# Side-chain changes in a nanobody modelled against a DUF3783 protein

The target is a DUF3783 domain-containing protein from Anaerocolumna.

Target sequence: MKETIVLFNIPVREKRLKIGKALLPLGIAVKAADKKDYLQSIDYLAGYKDMSGIKDIYDGSELEGEMIVMAGLSGAKMETVLTALKKAGVQKTCLKAVLTDTNRFWTAPELYEELIKEYNKMNEQP

Starting nanobody (both chains are numbered sequentially): DVQLQESGGGLVQAGGSLRLSCAASGSSVDDGVIGWWRQAPGKEREFVARIAPPPGPLLADSVKGRFTISIDSAENTLALQMNRLKPEDTAVYYCFAGKEDEYWGQGTQVTVSS

This is the structural model for those sequences.
């Protein structure tokens, strides 16, 4: 699978460009998902599917925060990417996920909601 | 090993209704993404409807208001209620499950005559 980073709800163009420049030397594809495409599965947005996607336009709300999905990266390369993202200004409040066999068919709103549930569980522990 | 079996297709006049059913084995219909795609002759397979976690079911614009998708957890089945059918709804309808992989049923033919 092609090494790919998919960006969700990172509206500041300069930040998206900074991320792209930071990842360019690593040979990693960077894709910025558009809210209108949030009916598509995550793996479709990562460029992993050949078939036509869903033709309808997502007209719901944008995600509540930033999200980045990392696809096709080795463990070592993932650590390098996380460091590069931090240097490019991606904060800890940006939710990050690895594309898995479990979540690849989900939409971005579905994945975001799951990540938020995990985040909230961790912060509710004394 | 997930297996999907569709039923309920057939010939119906325009304006009529059909209810498709998809029986799942090897996985729960409550787990993962499950839905319907269709393929008319000479065309690519197209999305019809799916059940997903919030914000709830998703339907293609072309079928909104006419089709309803639902799960029967007790029977482990997925249903597609198709009302006010049009000739352009004529297609083979496939049950789809997105779990650890893509799973597809064999398809059921729906033919809508004018």
């Amino acid at each position: 699978m092609k090494e790919t980073i998919v960006l969700f709800n990172i509206p500041v163009r300069e930040k998206r460009l900074k991320i792209g420049k930071a990842l360019l030397p690593l040979g990693i594809a960077v894709k910025a998902a558009d809210k209108k495409d949030y009916l598509q599965s995550i793996d479709y947005l990562a460029g992993y599917k050949d078939m036509s996607g869903i033709k309808d336009i997502y007209d719901g709300s944008e995600l509540e925060g930033e999200m980045i999905v990392m696809a096709g990266l080795s463990g070592a390369k993932m650590e390098t990417v996380l460091t590069a993202l931090k240097k490019a200004g991606v904060q800890k409040t940006c939710l990050k996920a690895v594309l898995t066999d479990t979540n690849r068919f989900w939409t971005a709103p579905e994945l975001y909601e799951e990540l938020i549930k995990e985040y909230n569980k961790m912060n509710e522990q004394p | 090993d997930v297996q999907l079996q569709e039923s309920g297709g057939g010939l119906v006049q325009a304006g009529g209704s059909l209810r498709l059913s998809c029986a799942a084995s090897g996985s729960s219909v409550d787990d993962g993404v499950i839905g319907w795609w269709r393929q008319a002759p000479g065309k690519e397979r197209e999305f019809v409807a799916r059940i997903a976690p919030p914000p709830g079911p998703l339907l293609a614009d072309s079928v909104k208001g006419r089709f309803t998708i639902s799960i029967d957890s007790a029977e482990n089945t997925l249903a597609l209620q198709m009302n006010r059918l049009k000739p352009e709804d004529t297609a083979v309808y496939y049950c789809f499950a997105g779990k650890e992989d893509e799973y597809w049923g064999q398809g059921t033919q729906v033919t809508v005559s004018s």

All structures and binding effects described here are computed estimates that still await experimental testing.

## 1. L58I, G98P, E100V and D101E

The first mutant carries L58I, G98P, E100V and D101E, and the predicted verdict is strongly destabilizing for binding. In the starting design, binder Leu58 in CDR2 rests on target Leu39. In CDR3, Glu100 lies against target Asp101, while the binder's Gly98 and Asp101 graze target Phe105. Proline may restrict this loop, but the mutant has no reliable pose and no change can be singled out. The starting design remains the running best.

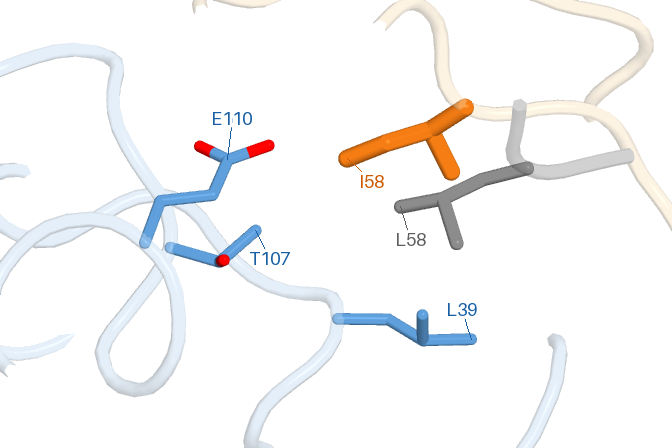
L58I is shown near target Leu39, Thr107 and Glu110, with the old side chain gray, the new one orange and target residues blue. In every panel, a dashed line is a polar contact in that particular model; the text follows the consensus of the predictions, so the two can differ.

## 2. R50F

If R50F is made, the binder is predicted to bind much worse. Arg50 in CDR2 forms a salt bridge with target Glu110. Phenylalanine offers that carboxylate neither positive charge nor a hydrogen-bond donor, which probably explains why the mutant finds no convincing placement.

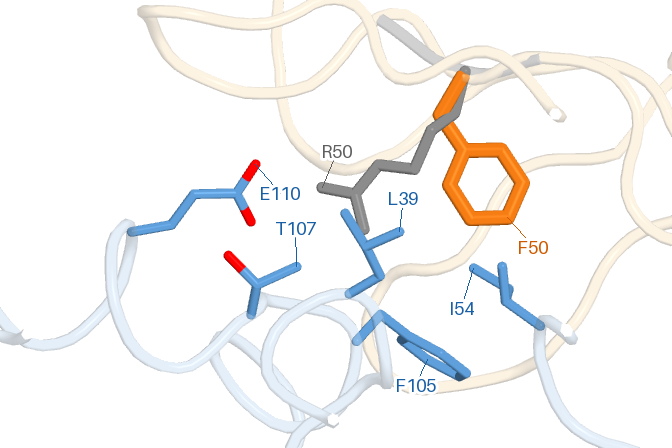
R50F is overlaid on the earlier pose near target Phe105, Thr107 and Glu110.

## 3. V33M, G98A, K99L and E100D

For V33M, G98A, K99L and E100D together, computed binding worsens. Binder Val33 in CDR1 packs against target Phe105, and Lys99 brushes both that ring and target Asp101. Methionine needs more room than valine, and leucine removes a positive charge near an acid. Either could matter, but the mutant's position is too uncertain to tell.

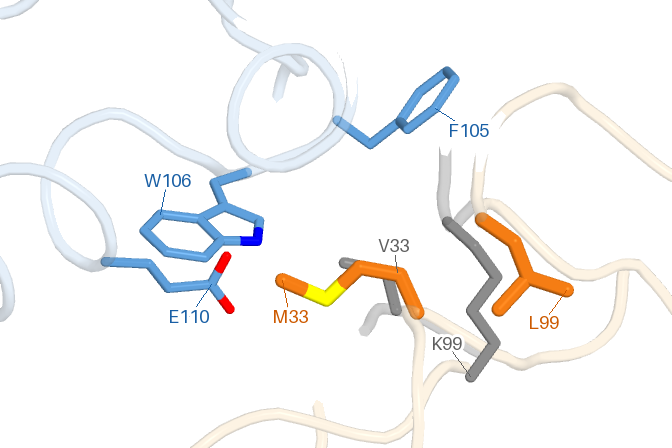
V33M and K99L are shown with target Phe105, Trp106 and Glu110.

## 4. R50N

The change R50N is predicted to be strongly destabilizing, and no dependable complex emerges. Asparagine can donate hydrogen bonds, but it is short and neutral. Since phenylalanine also fares badly here, target Glu110 appears to need arginine's charge, its reach, or both.

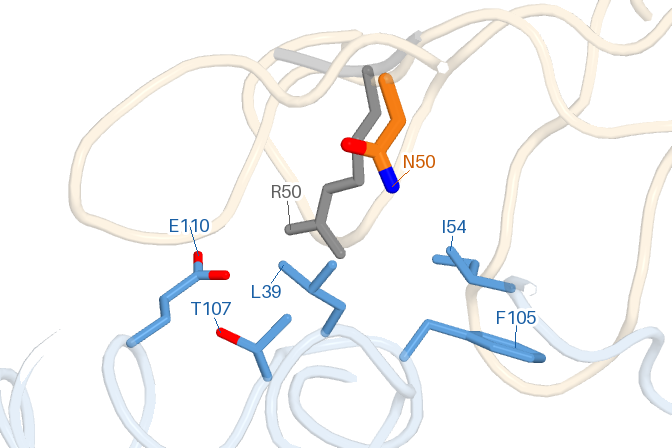
R50N is shown near target Phe105, Thr107 and Glu110.

## 5. A52H, P53H and E102L

With A52H, P53H and E102L, the binder is expected to bind better. In CDR2, His52 keeps alanine's contact with target Glu110 and also reaches Trp106, whereas His53 gives up proline's contact with Glu110 and finds no stable partner. In CDR3, Leu102 trades a salt bridge to target Lys49 for packing against Asp50 and Met51, while staying on Phe105. Binder Phe96 loses its contact with Phe105.

The new nonpolar contacts plausibly outweigh these losses, although the credit cannot be divided. This mutant becomes the running best.

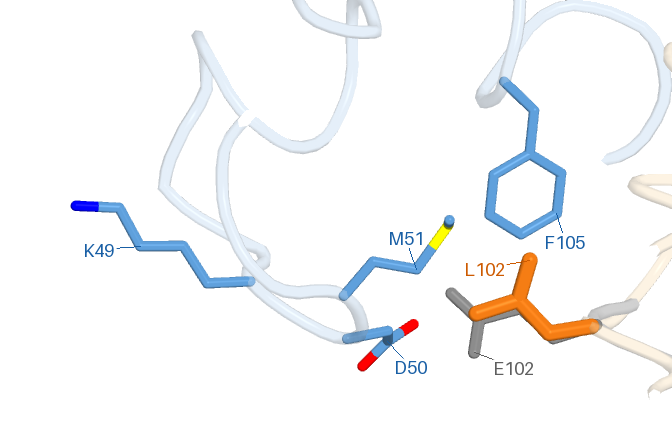
E102L is shown with target Lys49, Asp50, Met51 and Phe105.

## 6. V33W, P55N and L102Y

The combined consequence of V33W, P55N and L102Y is weaker predicted binding. Binder Trp33 still meets target Phe105, and Asn55 in CDR2 lies against Glu110 as proline did. Tyr102 keeps leucine's partners and adds a hydrogen bond to target Asp43. These contacts do not explain the decline, and the changes are dropped.

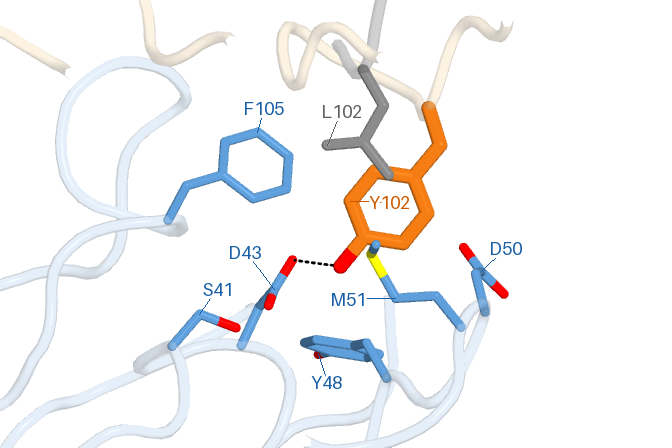
L102Y is shown with target Asp43, Asp50, Met51 and Phe105.

## 7. E100W

For E100W, the computed verdict is a large loss of binding. Binder Glu100 sits against target Asp101, so removing its negative charge might seem helpful. Yet the tryptophan mutant has no well-defined pose, perhaps because a bulky indole suits this polar site poorly.

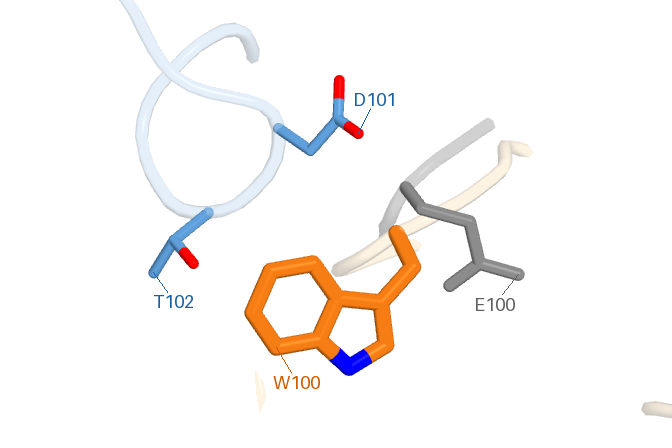
E100W is overlaid on the earlier pose beside target Asp101 and Thr102.

## 8. P54R, L58H, G98F and E100V

If P54R, L58H, G98F and E100V are made, predicted binding is far poorer. Binder Pro54 only skims target Glu110, and an arginine there could in principle pair with it. However, the mutant also puts a polar ring in place of the leucine on target Leu39, adds bulk at Gly98 and removes Glu100. Its placement is unreliable, leaving the cause open.

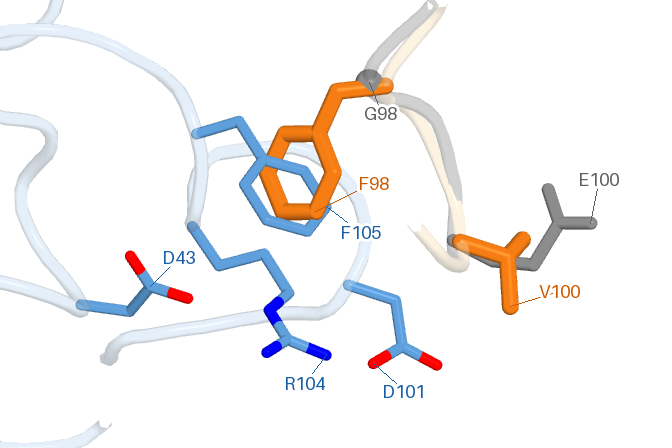
E100V and G98F are overlaid on the earlier pose near target Asp101, Arg104 and Phe105.

## 9. R50Y, P54Q, E100N and D101V

When R50Y, P54Q, E100N and D101V are combined, modelled binding worsens sharply and no clear pose remains. In the running best, binder Arg50 both pairs with target Glu110 and hydrogen-bonds to the backbone of Phe105. Tyrosine cannot replace the ionic interaction. Given the single changes at position 50, this may be explanation enough, though the accompanying changes could contribute.

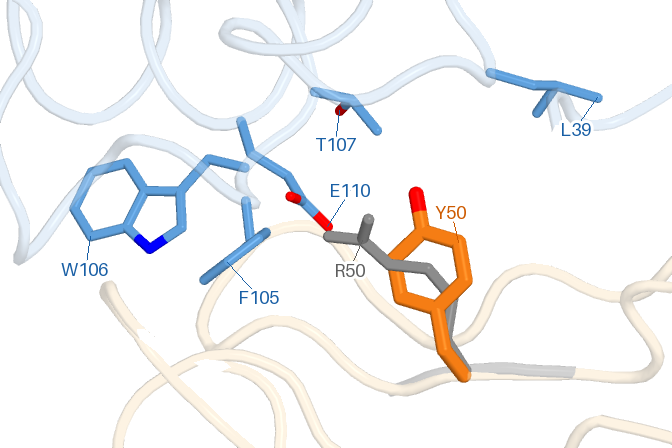
R50Y is overlaid on the earlier pose near target Phe105, Trp106 and Glu110.

## 10. R50W, H52F, G98P and E100D

The mutant with R50W, H52F, G98P and E100D is computed to destabilize binding severely. Large, neutral rings replace both the arginine that pairs with target Glu110 and the histidine against Trp106 and Glu110. No trustworthy complex is obtained. Because losing Arg50 is so costly alone, little can be learned about the other changes.

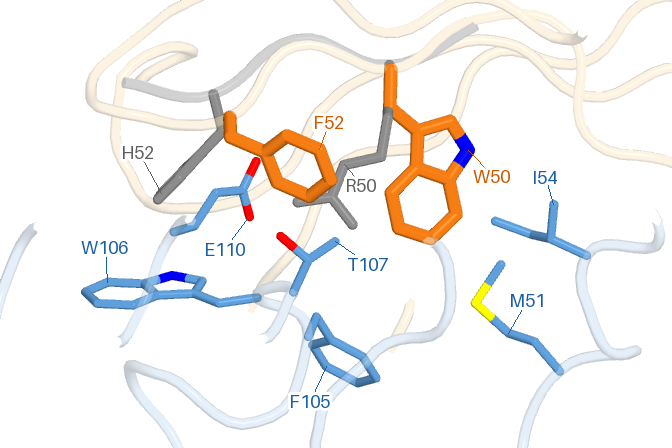
R50W and H52F are overlaid on the earlier pose near target Phe105, Trp106 and Glu110.

## 11. V33A, H53K, P55F and L102R

If V33A, H53K, P55F and L102R are introduced, the binder is predicted to bind better. Binder Arg102 forms salt bridges with target Asp43 and Asp50 while still packing against Met51 and Phe105. Arginine seems suited to this mixed site, since its hydrocarbon stem can cover nonpolar groups while its charged tip reaches the acids, even with target Arg104 nearby.

Binder Phe55 extends proline's contact with target Glu110 to Glu113. Ala33 only grazes Phe105, and Lys53, like the histidine before it, has no lasting partner. The gain belongs to the set, which is carried forward as the running best.

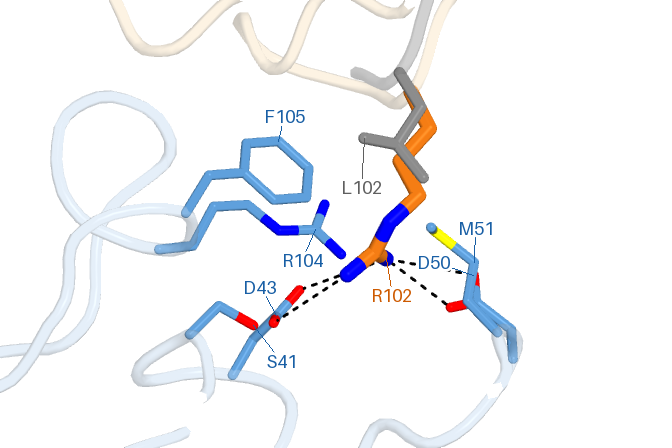
L102R is shown with target Asp43, Asp50, Met51, Arg104 and Phe105.

## 12. R102D

The consequence of R102D is a decline in predicted binding. Binder Asp102 pairs with target Lys49 and still touches Phe105, but it loses Met51 and the salt bridges to Asp43 and Asp50, and now brings a like charge close to Asp43. Elsewhere, binder Phe96 regains Phe105 and framework Trp37 leaves target Ile54. This isolated change suggests that reaching the acids and Met51 is worth more than pairing with Lys49.

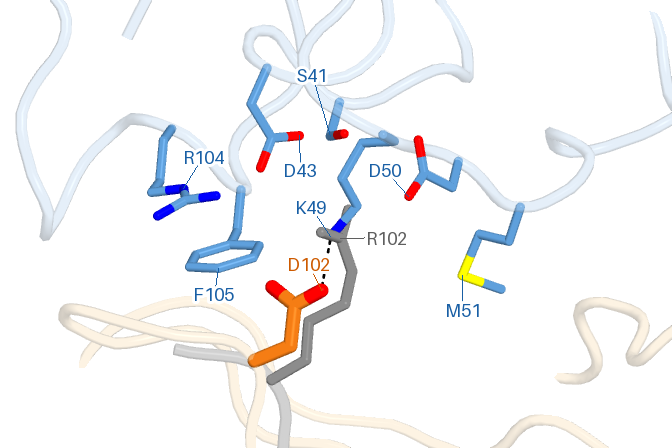
R102D is shown with target Asp43, Lys49, Asp50, Met51 and Phe105.

## 13. F55P, K99L and R102E

The changes F55P, K99L and R102E are predicted to be highly destabilizing. They remove the binder's ring from target Glu110 and Glu113 and again reverse the charge facing Asp43 and Asp50. Pro55 and Glu102 were both accommodated in the starting design, so the lack of a credible pose here may reflect K99L or the altered surroundings.

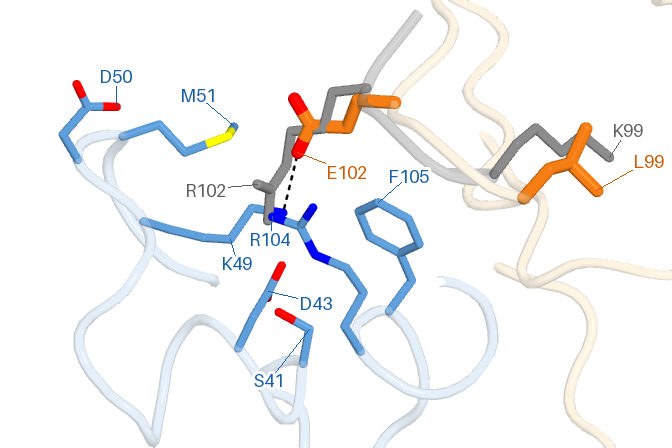
R102E and K99L are shown near target Asp43, Asp50, Arg104 and Phe105.

## 14. F55L, G98A and R102S

If F55L, G98A and R102S are made, the binder is expected to bind far worse, and its position becomes uncertain. Serine has neither the charge to pair with target Asp43 and Asp50 nor much surface to offer Met51. Leu55 is smaller than the ring it replaces, and Ala98 may stiffen CDR3. Their separate effects are unresolved.

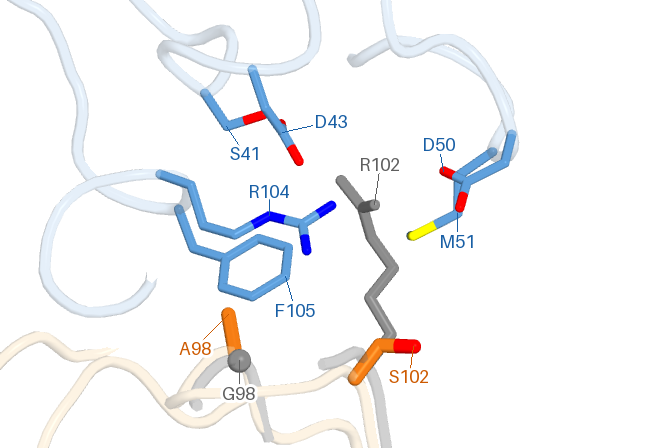
R102S and G98A are overlaid on the earlier pose near target Asp43, Asp50, Met51 and Phe105.

## 15. F55M, L58F and E100Q

With F55M, L58F and E100Q, computed binding falls steeply. Binder Met55 keeps target Glu110 and Glu113 and adds Pro109, while Phe58 keeps Leu39 and adds target Tyr58. Gln100 stays against target Asp101 but lacks the backbone hydrogen bond that links Glu100 to target Arg104 in the running best. That loss may contribute, and the extra packing does not rescue the mutant.

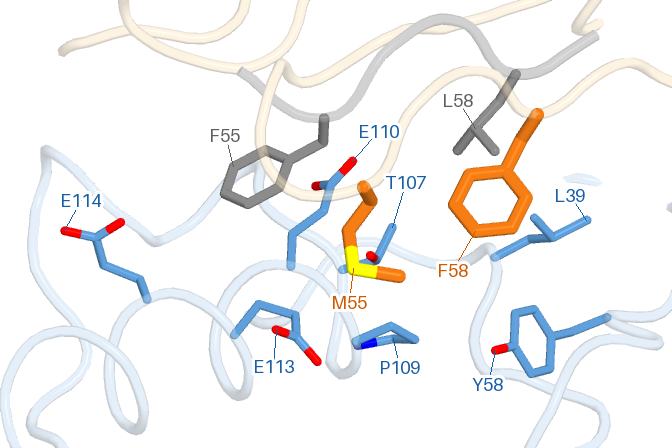
F55M and L58F are shown with target Leu39, Tyr58, Pro109, Glu110 and Glu113.

## 16. H52Y

The modelled verdict on H52Y is strongly destabilizing. Binder His52 packs against target Trp106 and Glu110 and, in the running best, hydrogen-bonds to Glu110. Tyrosine still touches Glu110, but it hydrogen-bonds to Glu114 instead and no longer meets Trp106. The longer side chain apparently gains its new polar partner at the expense of more useful aromatic packing.

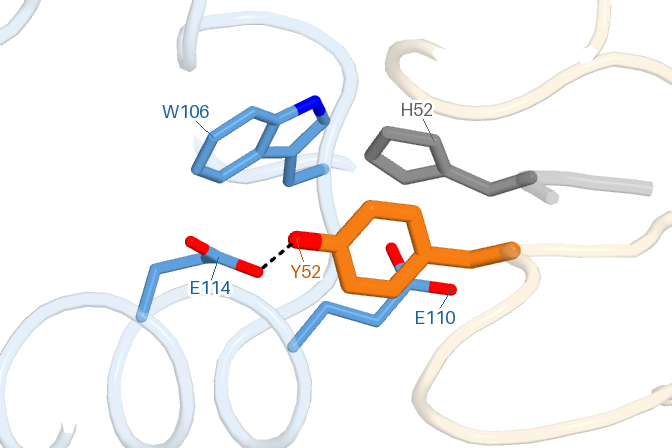
H52Y is shown with target Trp106, Glu110 and Glu114.

## 17. H52I

If H52I is made, the binder is predicted to bind much better. Binder Ile52 gives up Glu110 altogether and packs against target Phe105 and Trp106. Its neighbours adjust: Ala33 now rests on Phe105, and Phe55 leaves Glu113 for Trp106 and Glu114. Binder Trp37 and Leu58 lose their contacts with target Ile54 and Leu39, respectively.

Set beside tyrosine, isoleucine suggests that compact hydrophobic packing on the target's aromatic pair matters more here than a hydrogen bond to a glutamate. This mutant becomes the running best.

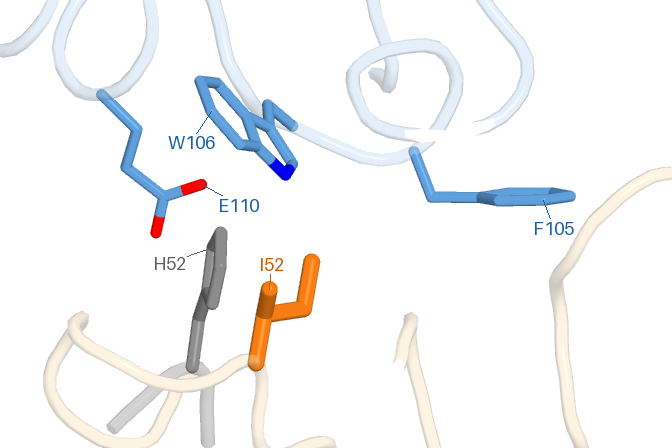
H52I is shown with target Phe105, Trp106 and Glu110.

## 18. F96A, G98N and D101L

For F96A, G98N and D101L, predicted binding worsens greatly. Binder Phe96 lies against target Met51 in the running best, and alanine leaves no stable contact there. Asn98 merely brushes Phe105, while Leu101 gains packing on Met51 and Phe105.

The mutant also loses the hydrogen bond from framework Glu44 to target Ser52, the backbone bond from Glu100 to target Arg104, and the salt bridge from Arg102 to target Asp43. Reshaping CDR3 thus seems to disturb polar contacts beyond the changed positions.

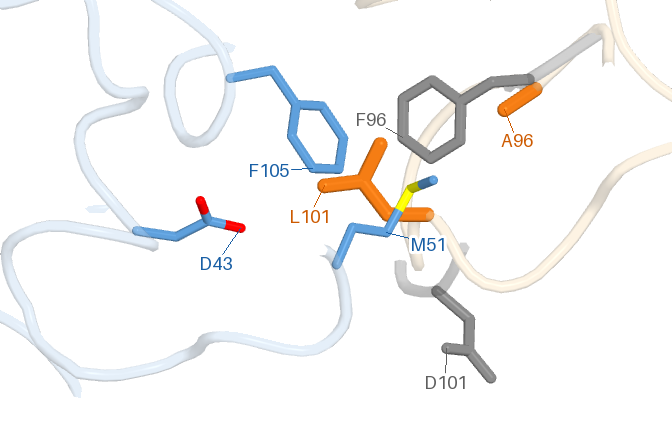
D101L and F96A are shown near target Asp43, Met51 and Phe105, with the old binder overlaid on the new pose.

## 19. A33L, R50A and F55M

The changes A33L, R50A and F55M are computed to be very destabilizing, leaving no convincing pose. Leucine adds bulk beside target Phe105, and methionine replaces the ring against Trp106, Glu110 and Glu114. Alanine cannot form Arg50's salt bridge to Glu110, the likeliest cause in view of the other mutants at that position.

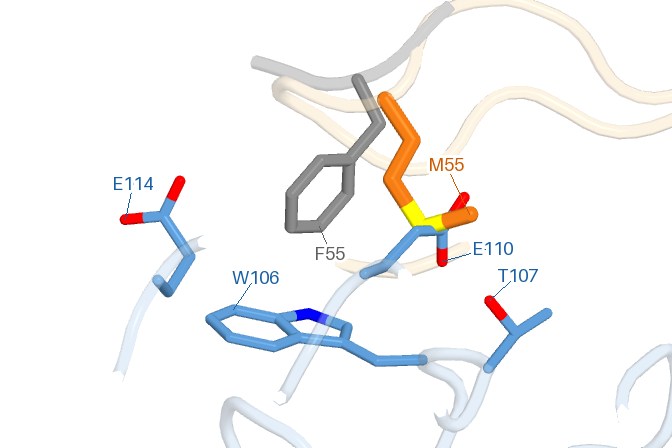
F55M is overlaid on the earlier pose near target Trp106, Glu110 and Glu114.

## What the target asks of a binder

The best design overall is mutant 17, which differs from the start by V33A, A52I, P53K, P55F and E102R. Its interface is modelled with confidence, and its predicted binding is far better than the starting design's.

Final sequence: DVQLQESGGGLVQAGGSLRLSCAASGSSVDDGAIGWWRQAPGKEREFVARIIKPFGPLLADSVKGRFTISIDSAENTLALQMNRLKPEDTAVYYCFAGKEDRYWGQGTQVTVSS

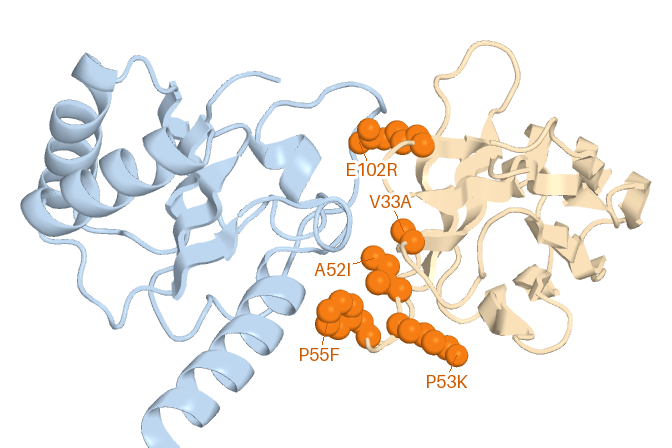
The final complex is shown with the target pale blue, the binder pale orange and the side chains that differ from the start as orange spheres.

The predictions favor nonpolar cover for target Phe105 and Trp106, flanked by positive charges that reach the target's acids. The clearest evidence, from single changes, supports Arg50 against target Glu110, a compact hydrophobe such as Ile52 on the aromatic pair, and Arg102 against target Asp43, Asp50 and Met51. Small Ala33 and aromatic Phe55 complete the packing, though neither was tested alone, and Lys53 has no evident interface role.

The favored design also keeps Glu100, with its backbone bond to target Arg104, and Phe96 against Met51. From the framework, Trp37 and Trp104 meet target Met51, Phe47 covers Ile54, and Glu44 and Asp61 hydrogen-bond to Ser52 and Asp56, respectively.

The predictions argue against replacing Arg50, or placing tyrosine at 52, tryptophan at 100 or an acid at 102. Every mutant that enlarges residue 33 or alters Gly98 also fares worse, although always alongside other changes. Added contacts alone are a poor guide, since several mutants gain them and still lose predicted binding.